Side-chain replacements in an antibody Fv against a Lactobacillus Trp repressor-binding protein

The surface that this antibody Fv covers on the Lactobacillus Trp repressor-binding protein is built from helices, strands and loops. The light chain lies against a helix that mixes lysines with nonpolar side chains, and reaches the strands beside it. The heavy chain covers a second helical patch, a short loop of serine, glycine and glutamate, and the end of the target sequence.

Target sequence: MKKLIAHYSWSGTTKKAAQKLAKKEGADLLEITVPGHVYELGMRQVADLAISQLDNNEYPVIAHDQVPLVSYDQIIVAAPVWSGEPAVPAYSFLNANFPGFYNSMSKKPTITAFFEV

Starting Fv: VH: QVQLQESGPGLVKPSQTLSLTCSFSGFSLSTSDMVAGWIRQPSGKGLEWLAHIFWKGKTHYNPSLKSRLTISKDTSKNQVSLKITSVTAADTAVYFCARLESGTKGFGSWGQGTLVTVSS VL: DIQMTQSTSSLSASVGDRVTITCRASQSILISLNWYQQKPGKAVKLLIYFDYELHSGVPSRFSGSGSGTDYTLTISSLQQEDFATYFCQQYLSYPFTFGQGTKLEIK

Modelled complex:
Amino acid sequence: MKKLIAHYSWSGTTKKAAQKLAKKEGADLLEITVPGHVYELGMRQVADLAISQLDNNEYPVIAHDQVPLVSYDQIIVAAPVWSGEPAVPAYSFLNANFPGFYNSMSKKPTITAFFEV
Amino acid sequence: QVQLQESGPGLVKPSQTLSLTCSFSGFSLSTSDMVAGWIRQPSGKGLEWLAHIFWKGKTHYNPSLKSRLTISKDTSKNQVSLKITSVTAADTAVYFCARLESGTKGFGSWGQGTLVTVSS
Amino acid sequence: DIQMTQSTSSLSASVGDRVTITCRASQSILISLNWYQQKPGKAVKLLIYFDYELHSGVPSRFSGSGSGTDYTLTISSLQQEDFATYFCQQYLSYPFTFGQGTKLEIK
Repeated sequence: MKKLIAHYSWSGTTKKAAQKLAKKEGADLLEITVPGHVYELGMRQVADLAISQLDNNEYPVIAHDQVPLVSYDQIIVAAPVWSGEPAVPAYSFLNANFPGFYNSMSKKPTITAFFEV
Repeated sequence: QVQLQESGPGLVKPSQTLSLTCSFSGFSLSTSDMVAGWIRQPSGKGLEWLAHIFWKGKTHYNPSLKSRLTISKDTSKNQVSLKITSVTAADTAVYFCARLESGTKGFGSWGQGTLVTVSS
Repeated sequence: DIQMTQSTSSLSASVGDRVTITCRASQSILISLNWYQQKPGKAVKLLIYFDYELHSGVPSRFSGSGSGTDYTLTISSLQQEDFATYFCQQYLSYPFTFGQGTKLEIK
């Protein structure tokens, strides 16, 4: 079973958890970053920005290495939780790479739910 | 040190609304990144997560209780409350409030629990 | 919903024994698992989070391990104060769910 952990980390906590999980699962790692200082804010300001972005369907530009995502059996998307929702860059990743995600949940690769660390 | 204390009615009749309050000390709901919630335990049985609420007010509920649950916070009183409508004997349990630690470190602080009995 | 199963409801052991309590998830939970200790009349204590991270103030004789669907809590040298019921809990997805508990009785 070929697994990938695509992870976004704001404070580094999710990155450390993703690395530990990758060793346990034998998974490859894919780091997601947000260029342009978008979330270099305090936690309150990040939470307020995240709510506004989700309400307006406005997703940040993200960066990650180009890998053959369709070659994986499972993709785990790991991100912090902001105000009870996954961090907005996780949505950027899914929208950019799996635009039919909601309509094709049974298709390969299987997308596993976000987890908070 | 964070401390939590449950307050509840003890006895509730079927079909009524059960109201519970959790009071916090050693910690402020108005100034911290916290998640507070409710877990219950029927006599001699396992634990059931009911609901929790984030600092900004986002809520999550156990769907098995459908729309009977309401969790809310009152930051000026440093309290979190749970209401369960239309109670039955199946709602008889010890009710715990608990604080979910930041970074998803589990429910690190629990109250002592308060028994609620639903009886005619 | 992810169901958590603790196949052993009760376990007896002597002080000094090594004790292992098991927990199985109905699907992979990506090590998103906590362990709790409950004693009669006491507040529930968090022991282990993220499968193997020891919560503050928990003695080092407690440890967690596992991956995928299968997880264990180990007490390396059982003490008199370890008489309690132990619960696993997954937090990968809502609703958060607990195992039924394993009651550890000291002989």

Residues are numbered sequentially along each chain shown, without an antibody numbering scheme. Every structure here is computed, and every effect on binding comes from a computational score rather than an experiment. Each mutant is made from, and compared with, the current lead, which at first is the starting Fv.

1. Light-chain S32D is strongly disfavored by the calculation. The serine, in CDR-L1, has no lasting contact with the target, and the mutant complex cannot be modelled reliably, so contacts do not explain the result. One possibility is that a carboxylate loses water near target F114 and F115 without finding a charged partner.

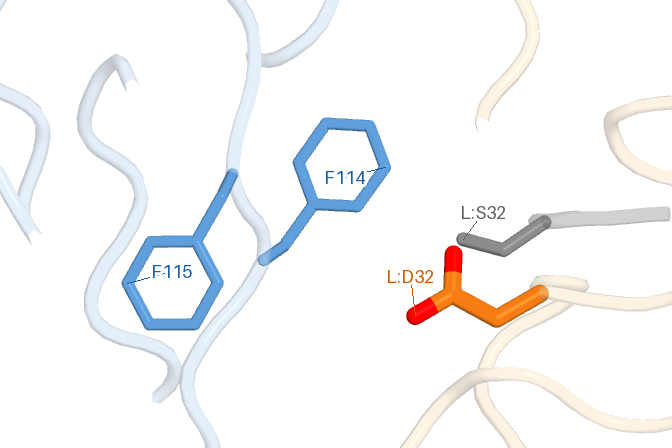
Light-chain S32D is shown with target F114 and F115, with the old side chain in gray, the new one in orange and target residues in blue. Here and below, any dashes link polar atoms that lie close in one sampled model; the description keeps to bonds found in a majority of the models.

2. The heavy-chain F54G mutant is predicted to bind much more weakly. This CDR-H2 phenylalanine rests against target V81, S83 and G84, and without it no dependable binding arrangement emerges. Glycine removes the whole side chain and loosens the backbone, so both packing and loop shape may suffer.

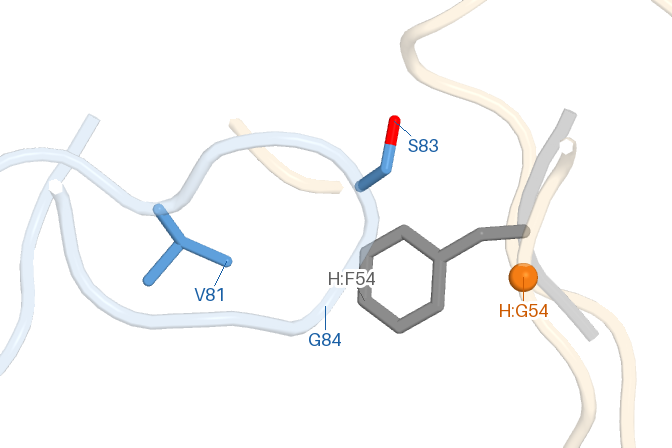
Heavy-chain F54G is shown with target V81, S83 and G84.

3. Heavy-chain K58H ranks far worse than the current lead. The lysine, also in CDR-H2, lies against target G84 and forms a salt bridge with target E85, whereas the mutant's placement is uncertain. Histidine is shorter and mostly uncharged at neutral pH, which probably makes it a poor partner for the glutamate.

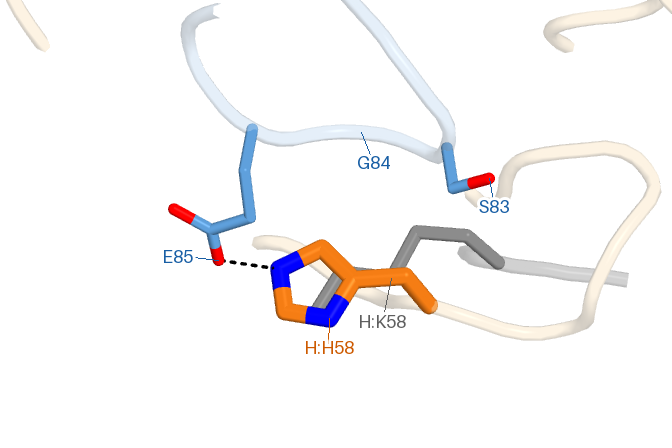
Heavy-chain K58H appears beside target S83, G84 and E85.

4. Light-chain F50W is expected to reduce affinity. The CDR-L2 phenylalanine sits on target A17, where a small side chain lets a ring approach the helix closely. The larger indole may not fit there, although the mutant model is too uncertain to show it.

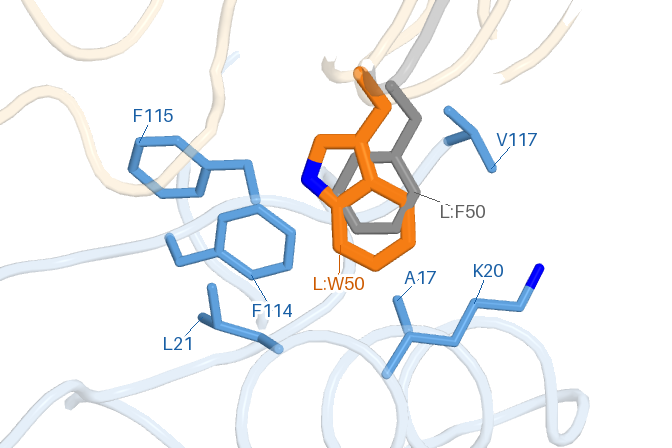
Light-chain F50W is shown among target A17, K20, L21, F114, F115 and V117.

5. Heavy-chain F54L together with heavy-chain T104Y ranks far worse. The first replacement removes the ring from target V81, S83 and G84. The second puts a bulky aromatic in place of a CDR-H3 threonine that touches and hydrogen-bonds to target E116. No trustworthy complex results, and either replacement or both could be responsible.

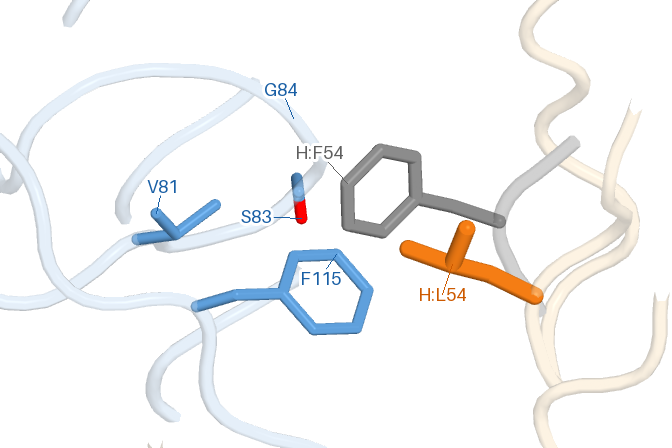
Heavy-chain F54L is shown with target V81, S83, G84 and F115.

6. Light-chain I31T is expected to reduce affinity greatly. The CDR-L1 isoleucine makes a hydrophobic contact with target L21, while the mutant has no well-defined position on the target. Threonine keeps the branched shape but is smaller and polar, so it probably covers the leucine less well.

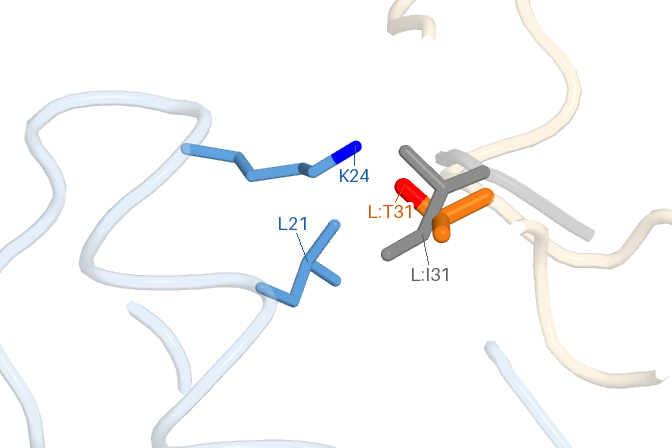
Light-chain I31T appears beside target L21 and K24.

7. Light-chain D51A is disfavored by the calculation. This CDR-L2 aspartate forms a salt bridge with target K24, which alanine cannot do. Losing that charge pair is the likely cost, though the mutant's contacts cannot be assigned with confidence.

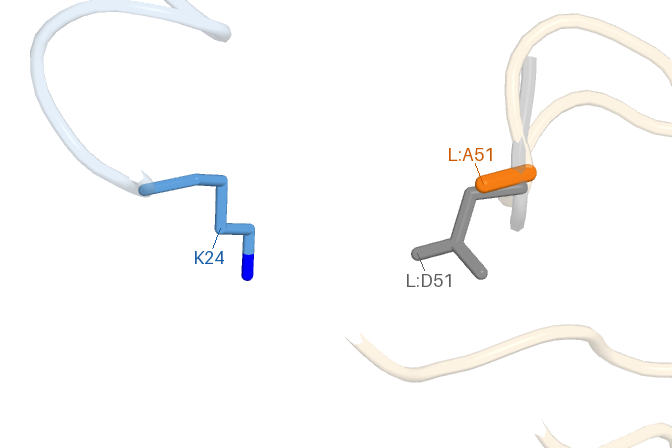
Light-chain D51A is shown with target K24.

8. The heavy-chain T31S mutant is predicted to bind more tightly and becomes the current lead. The CDR-H1 threonine has no persistent target contact, and serine only grazes target R44. Its neighbors change more: heavy-chain S30 gains a backbone hydrogen bond to target R44, and heavy-chain S32 settles against target M43, while heavy-chain F54 loses contact with target S83. Removing a methyl group may let the loop sit closer to this helix.

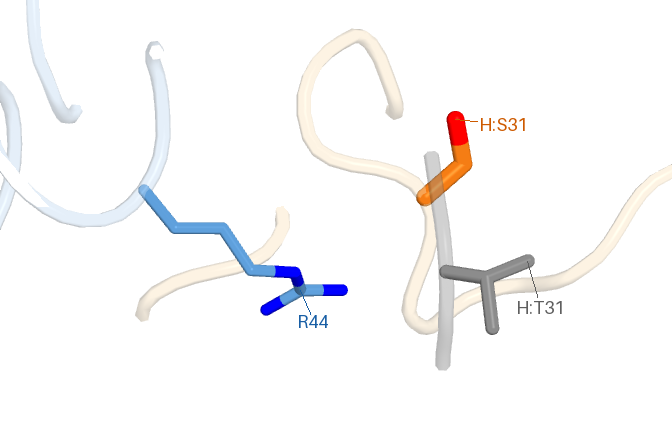
Heavy-chain T31S is shown near target R44, with the old binder laid onto the new pose.

9. Light-chain L30Y ranks far worse. In the current lead, this CDR-L1 leucine nestles against target L21, E25 and I76, where helix meets strand. The mutant yields no reliable complex, perhaps because tyrosine is too long and rigid for that space.

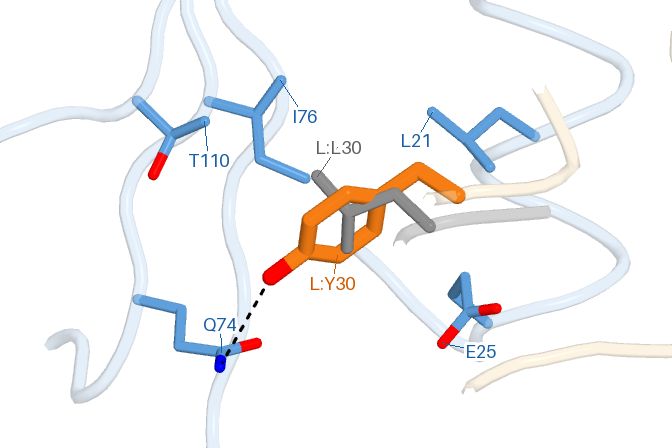
Light-chain L30Y is shown among target L21, E25, Q74, I76 and T110.

10. Combining heavy-chain E101N with light-chain F50Y is expected to reduce affinity. The CDR-H3 glutamate only brushes target F115, and asparagine makes no steady contact. Light-chain F50 touches target A17, K20 and F114 in the current lead. Tyrosine keeps A17 and F114 and hydrogen-bonds to the A17 backbone, but gives up K20, while light-chain Y52 comes away from target K24. The new hydrogen bond may not repay the lost packing, although the heavy-chain replacement could also contribute.

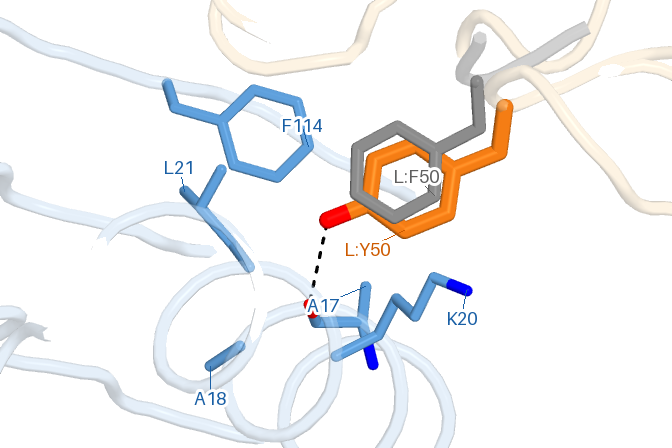
Light-chain F50Y is shown with target A17, A18, K20, L21 and F114.

11. Heavy-chain S102G with light-chain E53D is strongly favored by the calculation, and both join heavy-chain T31S in the current lead. Glycine gives up the CDR-H3 serine's faint contacts with target F115 and V117. In CDR-L2, aspartate keeps the glutamate's salt bridge to target K20, and that lysine gains packing from light-chain I31 and a backbone hydrogen bond from light-chain F50. The shorter acid may draw the light chain toward the helix, or glycine may relax CDR-H3. Neither is tested alone, so the credit belongs to the pair.

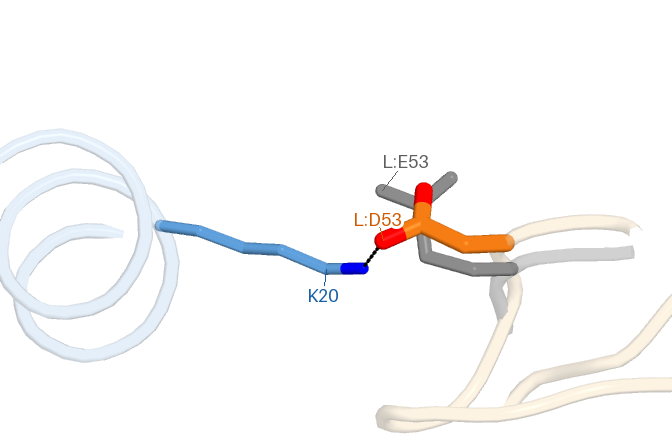
Light-chain E53D is shown with target K20.

12. The light-chain I31L mutant is predicted to bind far more weakly. The isoleucine now contacts target K20, L21 and K24, and with leucine the complex becomes uncertain. The two residues match in size and are both hydrophobic, but they branch differently. Taken with the threonine mutant, this suggests that the position needs both isoleucine's shape and its nonpolar surface.

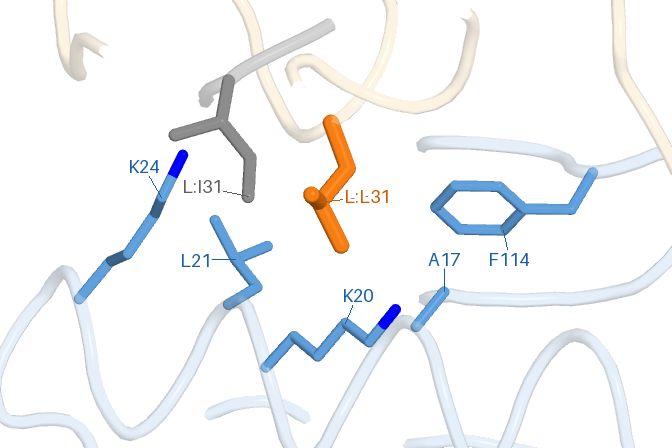
Light-chain I31L appears among target A17, K20, L21, K24 and F114.

13. Light-chain F50W plus light-chain Y91E is strongly disfavored by the calculation. Tryptophan retains packing with target A17 and F114 and the backbone hydrogen bond to target K20, but no longer packs against that lysine. In CDR-L3, a tyrosine without stable target contact becomes a glutamate that just reaches target F115. Heavy-chain T104 also gains a hydrogen bond to the backbone of that target residue. Tryptophan alone ranks worse in the starting Fv, and a charge beside nonpolar rings may add to the cost.

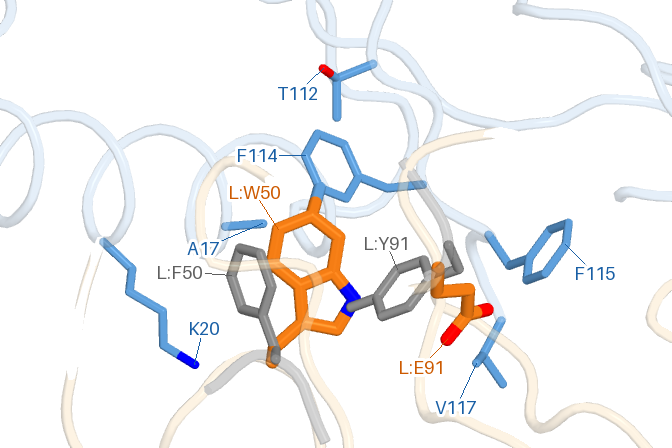
Light-chain F50W and Y91E are shown with target A17, K20, T112, F114, F115 and V117.

14. Light-chain Y52D is expected to enhance affinity and is carried into the current lead. The CDR-L2 tyrosine lies against target K20 and K24, whereas aspartate forms salt bridges with both. Light-chain G66, in the framework, loses its backbone hydrogen bond to target K24. Pairing the lysines' charges appears to be worth more than that bond and the ring's packing.

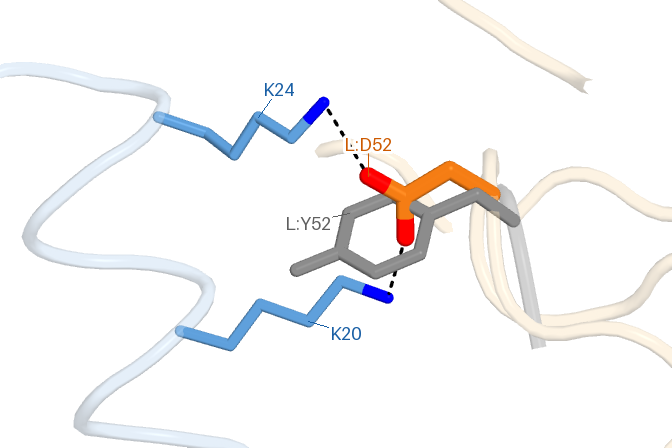
Light-chain Y52D is shown with target K20 and K24.

15. Heavy-chain W55S with light-chain F50W ranks far worse. The CDR-H2 tryptophan covers target R44 and A47, and serine holds neither contact. The new light-chain tryptophan keeps the phenylalanine's contacts. Elsewhere, light-chain G66 regains its hydrogen bond to target K24, but heavy-chain S30 loses its bond to target R44, and heavy-chain F54 loses a contact with target S83 that the current lead has recovered. These losses suggest a loosened heavy-chain grip, but W55S is not tested alone and F50W may share the blame.

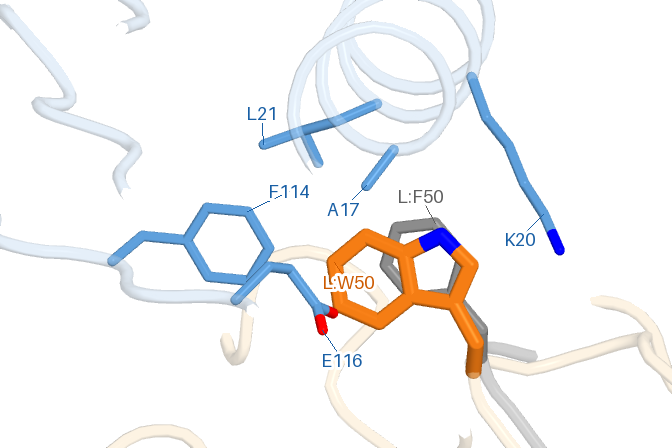
Light-chain F50W is shown with target A17, K20, L21, F114 and E116.

The best design overall is mutant 14, which carries heavy-chain T31S and S102G and light-chain Y52D and E53D. It is predicted to bind far more tightly than the starting Fv, and its interface is modelled with confidence.

Final Fv: VH: QVQLQESGPGLVKPSQTLSLTCSFSGFSLSSSDMVAGWIRQPSGKGLEWLAHIFWKGKTHYNPSLKSRLTISKDTSKNQVSLKITSVTAADTAVYFCARLEGGTKGFGSWGQGTLVTVSS VL: DIQMTQSTSSLSASVGDRVTITCRASQSILISLNWYQQKPGKAVKLLIYFDDDLHSGVPSRFSGSGSGTDYTLTISSLQQEDFATYFCQQYLSYPFTFGQGTKLEIK

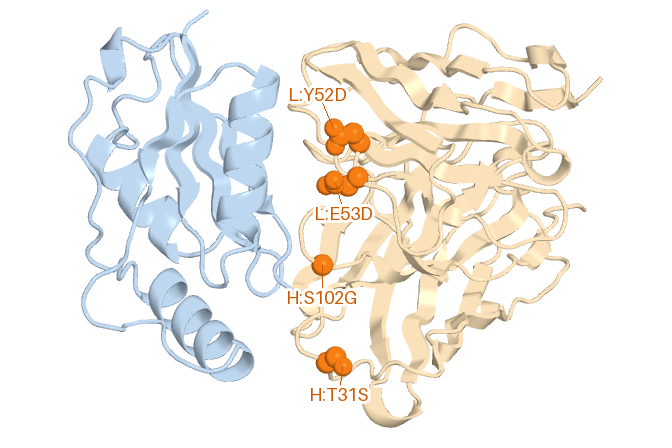
The whole final complex is shown with the target in pale blue, the binder in pale orange and the side chains that differ from the start as orange spheres.

On the light-chain side, the predictions favor short acids facing target K20 and K24, supplied by light-chain D51, D52 and D53, although D53 is supported only together with heavy-chain G102. Beside these charges, they favor closely fitted nonpolar side chains: light-chain L30 and I31 around target L21, and light-chain F50 against target A17, K20 and F114.

On the heavy-chain side, they favor aromatics at heavy-chain F54, over target V81, S83, G84 and F115, and probably at heavy-chain W55, over target R44 and A47. Heavy-chain K58 supplies a long, positive partner for target E85. Heavy-chain K56 pairs similarly with target D48 but is never varied. Serine is preferred to threonine at heavy-chain position 31, where the neighboring residues meet target M43 and R44.

The predictions argue against enlarging light-chain L30 or F50, changing the shape or polarity of light-chain I31, stripping the CDR-H2 rings, or removing salt-bridge partners. They also give no support to adding acids indiscriminately: a new negative charge is favored where it meets the target's lysines, while mutants that place one near target F114 and F115 rank far worse.